# Mutating a minibinder against bacterial ribonuclease H

The binder covers a surface of bacterial ribonuclease H formed by the C-terminal helix and the neighboring β-strands and loops. The helix presents a band of charged side chains followed by a hydrophobic end, while the strands offer a separate, partly nonpolar patch.

Target sequence: MKKISLFCDGSSLGNPGSGGYCAILRFGSTERIVSGGMANATNNQMELLAVIEGLAALKEPCDVTLISDSSYVIKGINEWLDGWKRKNFAKVKNPEMWQRYLDVSKIHKVHGIWVRGHDGHAENEMCDKIAKEEATKIKLMES

Starting design, a 79-residue minibinder: QKGLTKEEIIKRVEKIRDELIELAIEKGITDKKEFMEFAKKLFASHGISEEEYDRRFKKINELVFKKFLRVAKQPKDFV

Binder helices 1 and 3 lie against the target helix. Their residues I10, V13, I60 and L63 meet the stretch from target T136 to M141, and binder K67 and R70 form salt bridges with target E134 and E133, respectively. The binder's tail, ending in F78 and V79, reaches across the strands.

All structures and binding outcomes here are computed predictions, not measurements. Each step mutates the working design, meaning the best variant so far, and is compared with it.

1. K67Y and V79K together are predicted to bind far worse. In the starting design, binder K67 pairs with target E134 and hydrogen-bonds to the backbone of S35, while binder V79 nestles against target K2, I4, F27 and E60. The variant cannot be placed reliably on the target. Losing the salt bridge or putting a charge beside nonpolar groups could each be responsible, and neither mutation is kept.

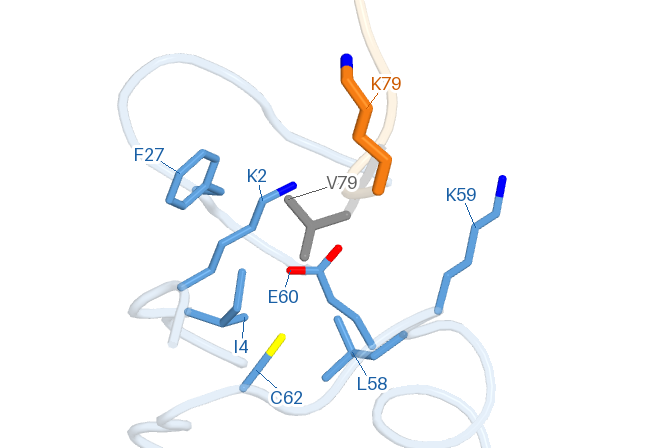
Binder V79K near target K2, I4, F27 and E60, with the old side chain gray, the new one orange and target residues blue. These views use one predicted model apiece and draw its polar contacts as dashes; only those that persist from model to model count as bonds in the text.

2. I60A is expected to help greatly. The isoleucine in binder helix 3 rests on target L140 and M141, whereas alanine touches K137 and L140. In helix 1, binder E7 gains a hydrogen bond to target N40, and binder E14 gains a salt bridge with target K137, though it also nears the like-charged E134. The smaller side chain probably lets both helices settle differently. I60A enters the working design.

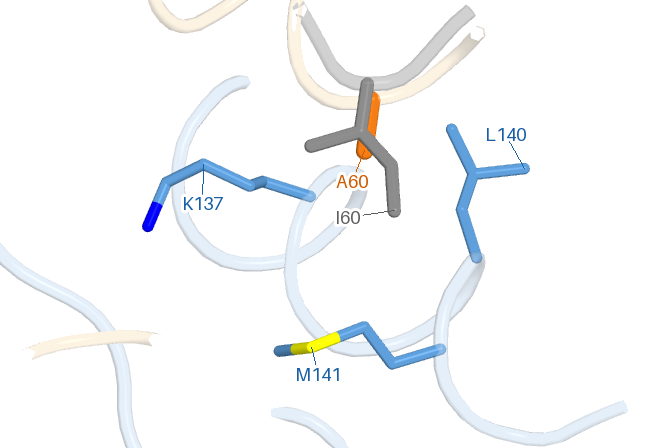
Binder I60A beside target K137, L140 and M141.

3. K6N with E14M, both in helix 1, is predicted to bind worse. Asparagine only grazes target E142, where the lysine packs. Methionine touches target G37 and I138 but cannot replace the salt bridge with K137. That lost charge pair is a plausible cause, although this step does not separate the mutations. Both are dropped.

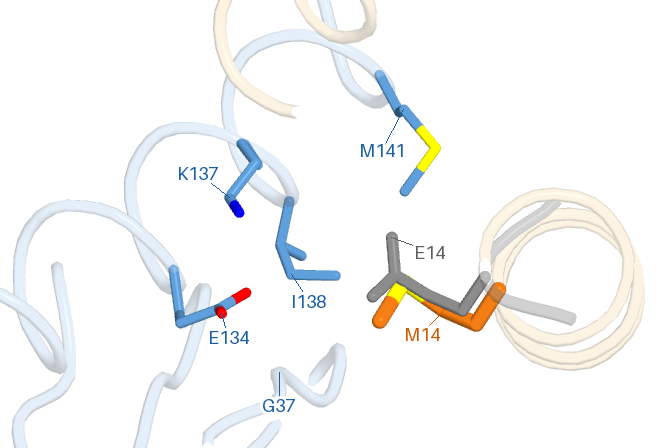
Binder E14M among target G37, E134, K137 and I138.

4. E14S alone is expected to hurt. Serine makes no lasting contact, giving up the salt bridge with target K137 and the packing against I138, and binder R17 also leaves target K137. The glutamate's contacts appear to outweigh any repulsion from target E134, and it stays.

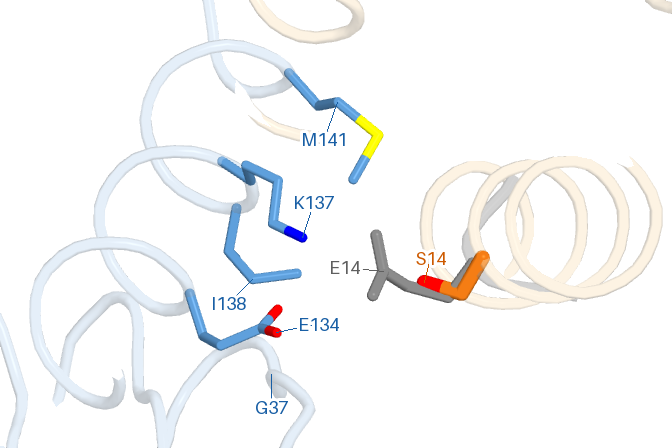
Binder E14S with target E134, K137 and I138.

5. With F78Q, the design is predicted to bind much worse. The phenylalanine in the binder's tail lies across target L25, R26, F27, T30, E31 and R32, and with glutamine no dependable binding arrangement emerges. A flexible polar amide is presumably a poor substitute for a broad, flat ring on these strands. F78 is retained.

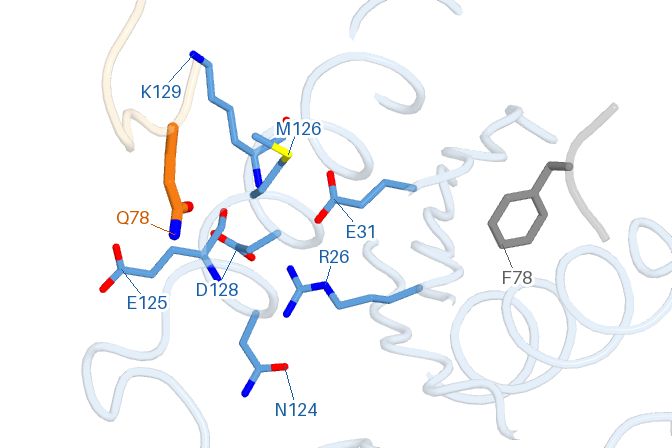
Binder F78Q, overlaid on the working design's pose, with target residues including R26, E31 and M126.

6. K76E is expected to hurt badly. This tail lysine only brushes target R32 and K59, yet the variant has no trustworthy placement. An acid might seem well suited to two basic neighbors, so the contacts do not explain the result. The mutation is discarded.

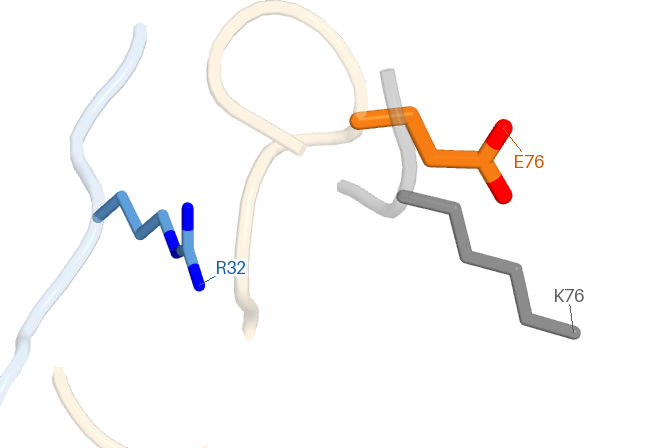
Binder K76E near target R32.

7. The P75Q variant is predicted to bind far worse and is set aside. The backbone of binder P75 accepts a hydrogen bond from target R32, whereas glutamine holds no stable contact. Farther away, binder E7 loses target N40 and binder E14 loses target I138. Proline restricts backbone rotation, so it may hold the tail in a shape that suits the strands.

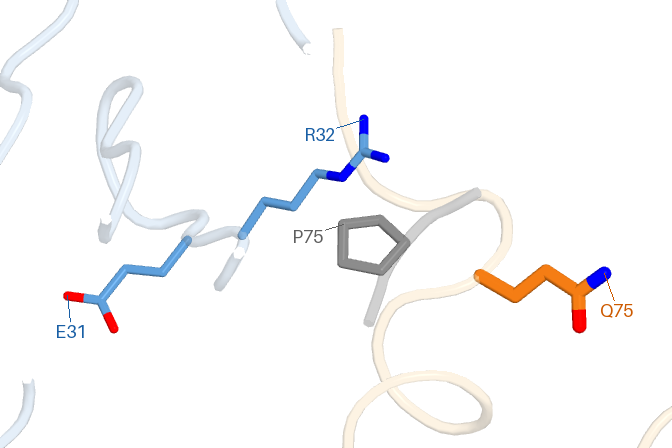
Binder P75Q beside target E31 and R32.

8. E7W leaves predicted binding about the same. The glutamate in helix 1 hydrogen-bonds to target N40, while tryptophan lies against A39 and N40. Packing seems to replace the polar contact at roughly equal value, and the working design keeps E7.

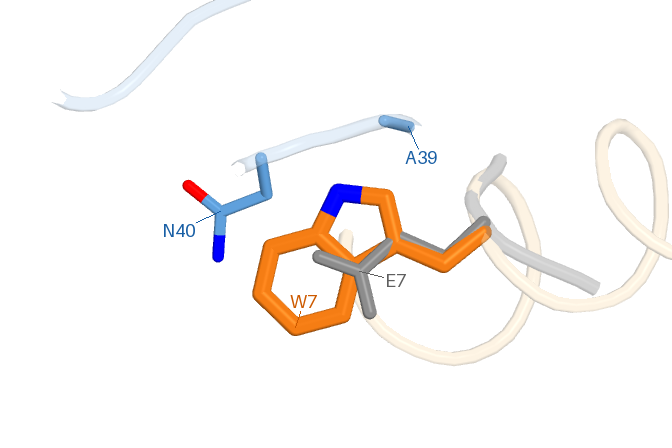
Binder E7W next to target A39 and N40.

9. R55T and R56N, in helix 3, are together expected to hurt severely. Binder R55 has no consistent partner on the target, but R56 hydrogen-bonds to the backbone of target M141. Asparagine may be too short to do the same. However, the variant's position on the target is uncertain, and R55T could also contribute. Both arginines remain.

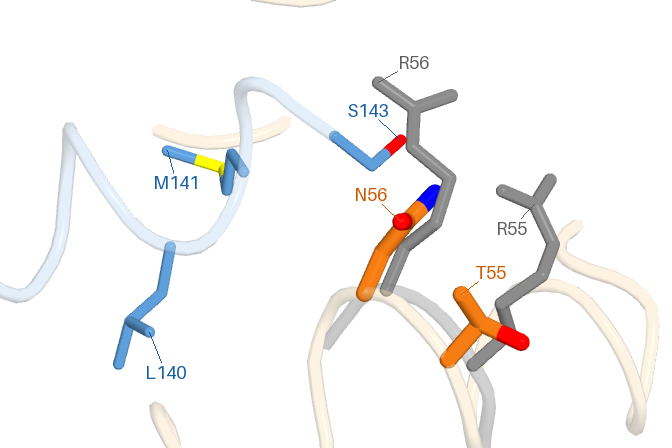
Binder R55T and R56N, overlaid on the working design's pose, with target L140, M141 and S143.

10. K76Q is predicted to bind much worse, with no reliable model of the complex. Since a neutral replacement fares poorly too, charge reversal alone is unlikely to account for step 6. The lysine's positive charge may matter, but its faint contacts with target R32 and K59 do not show why. K76 stays.

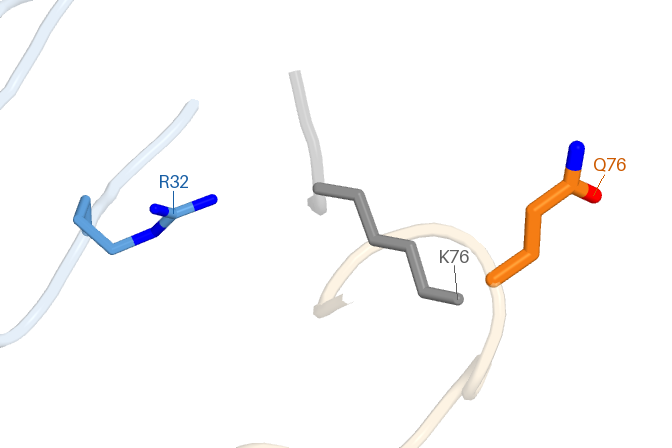
Binder K76Q, overlaid on the working design's pose, near target R32.

11. V64I is expected to hurt greatly. The valine in helix 3 scarcely reaches target K137, and isoleucine packs against it. Meanwhile binder E14 loses its salt bridge with that lysine, and binder E7 its hydrogen bond to target N40. One extra carbon may be enough to crowd the lysine or shift the helices, so the valine is kept.

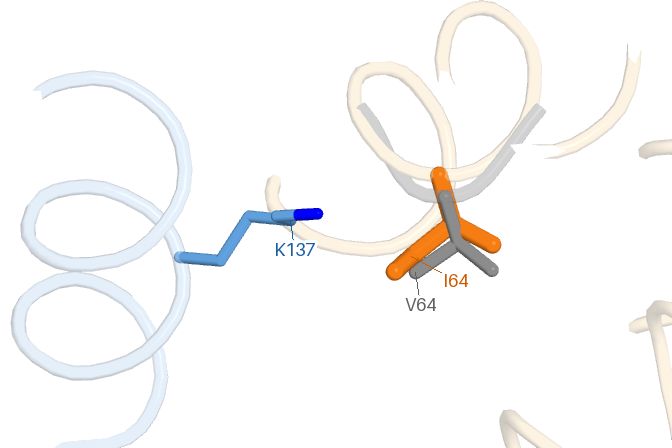
Binder V64I beside target K137.

12. I9R combined with F57Y is predicted to bind better. Where I9 in helix 1 has no regular target contact, arginine reaches the backbone of target M141 with a hydrogen bond. Tyrosine in helix 3 leans on target M141 just as phenylalanine does. Binder R56 gains a bond to the backbone of target S143, while binder E7 loses its bond to target N40. Arginine suits the exposed carbonyls at a helix's C-terminal end, which may explain the gain, but neither mutation is tested alone. Both join I60A in the working design.

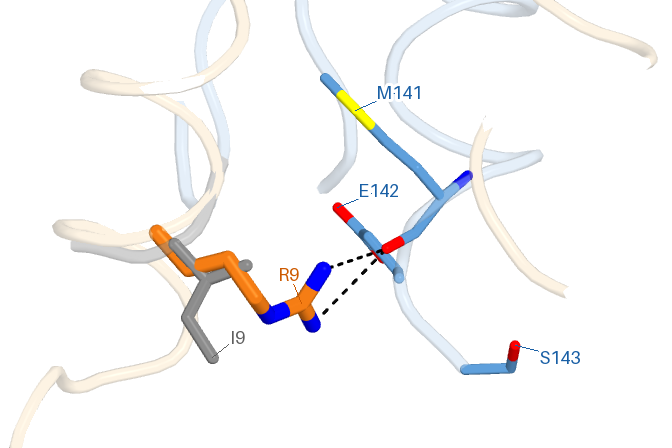
Binder I9R with target M141, E142 and S143.

13. E14S, now in the updated working design, is again expected to hurt. The glutamate pairs with target K137 and lies against I138 and M141, and serine keeps none of this. The agreement with step 4 suggests that the position needs reach, negative charge or both. The working design is unchanged.

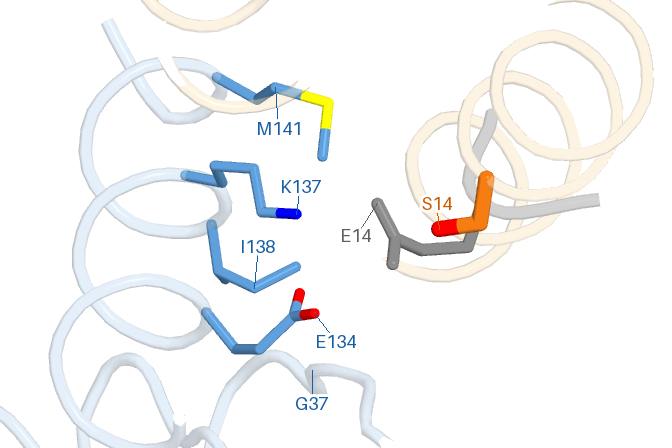
Binder E14S among target E134, K137, I138 and M141.

14. With E14W, the binder is predicted to bind far worse, and no convincing complex is found. Tryptophan cannot form the salt bridge with target K137, and its rigid ring may not fit beside I138 and M141. Larger side chains therefore seem no remedy for the missing charge, and E14 remains.

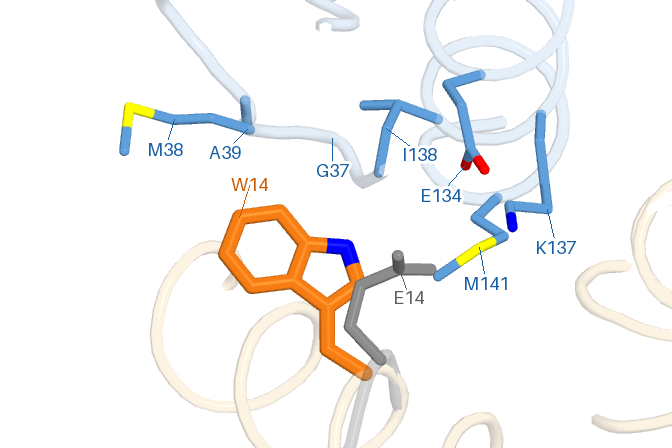
Binder E14W with target G37, M38, K137, I138 and M141.

15. F78W is expected to hurt. Tryptophan still covers target L25, R26, F27 and R32, adds I4 and L58, and hydrogen-bonds to T30, but it leaves E31. The new contacts bring no net benefit, perhaps because the larger ring fits less comfortably. The penalty is milder than for glutamine, consistent with a preference for an aromatic ring, and phenylalanine is kept.

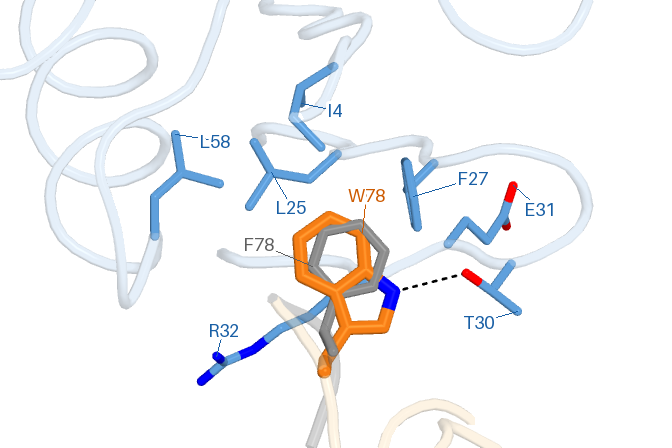
Binder F78W against target I4, L25, F27, T30, R32 and L58.

16. The R70W variant is predicted to bind much worse. Both side chains touch target I130 from helix 3, but only arginine forms a salt bridge with target E133. Binder K66 also comes near the like-charged target K129, and binder I10 and E14 lose some packing. A new salt bridge from binder R17 to target E134 apparently cannot compensate. This charged stretch seems ill suited to a bulky neutral ring, and R70 stays.

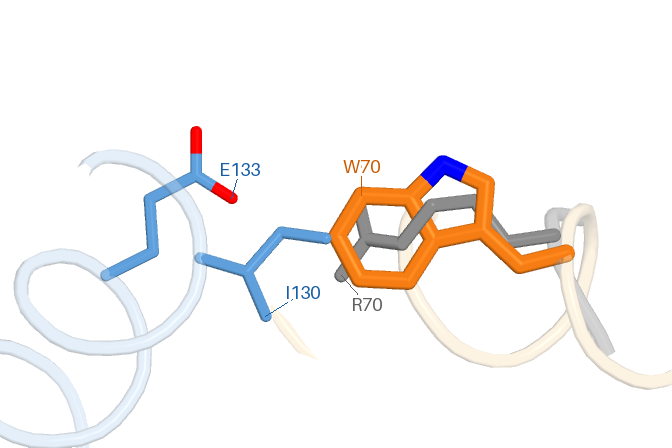
Binder R70W beside target I130 and E133.

17. R17Q is expected to help greatly. The arginine in helix 1 lies against target K137 and M141, placing its positive charge next to the lysine's. Glutamine keeps the packing on K137 and hydrogen-bonds to it, probably turning a repulsion into an attraction. Binder E14 gains a bond to the backbone of target G37 and packs against G37 and K137, although binder A60 leaves target K137 and L140. R17Q is carried forward.

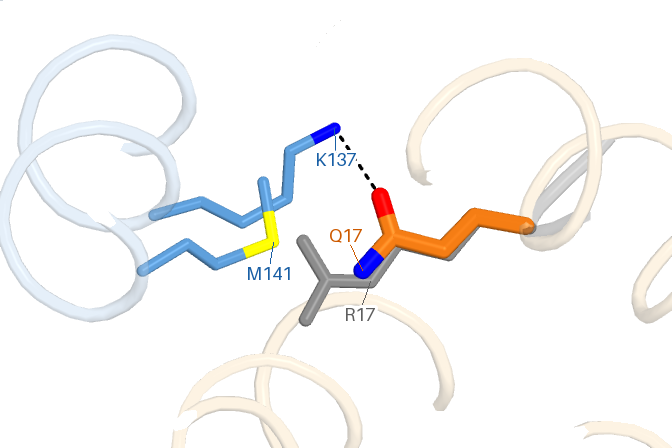
Binder R17Q with target K137 and M141.

The best design of the series carries I9R, R17Q, F57Y and I60A. It is predicted to bind far better than the starting design, and its interface is modelled with confidence.

Final sequence: QKGLTKEERIKRVEKIQDELIELAIEKGITDKKEFMEFAKKLFASHGISEEEYDRRYKKANELVFKKFLRVAKQPKDFV

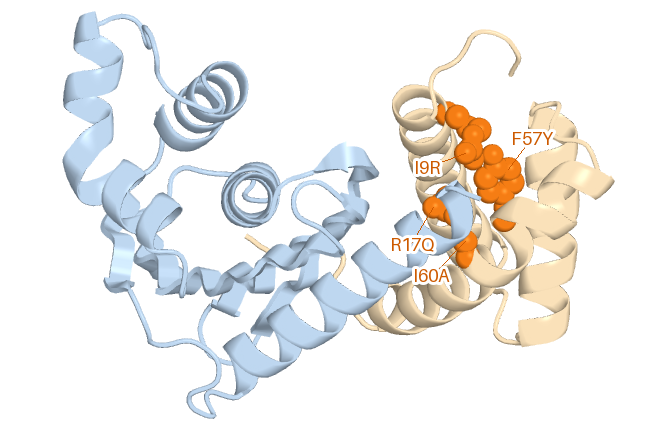
The final complex, with the target pale blue, the binder pale orange and the side chains that differ from the start as orange spheres.

At the hydrophobic end of the target helix, the predictions favor close packing without excess bulk. Binder I10, V13, Y57 and A60 gather around target M141, and binder L63 covers target T136 and K137. Alanine at binder position 60 and valine at 64 are both preferred to isoleucine. Binder R9 and R56 supply long hydrogen-bond donors for the target's terminal backbone, although each is examined only in a double mutation.

Along the charged band, the predictions favor complementary polar side chains. Target K137 is best served by glutamate at binder position 14 and glutamine, rather than arginine, at 17. Target E133 and E134 pair with binder K66 and K67 in the final model, while binder R70 rests on target I33 and I130. Neutral replacements for binder E14 and tryptophan in place of R70 are to be avoided, whereas position 7 tolerates either glutamate or tryptophan.

On the strands, the predictions favor the tail as it stands: proline at binder position 75, lysine at 76 for reasons the contacts leave open, and phenylalanine rather than glutamine or tryptophan at 78. Binder V79 probably suits its nonpolar neighbors, target I4 and F27. Across this surface, fit and matched charges are expected to matter more than the extra contacts a larger side chain can make.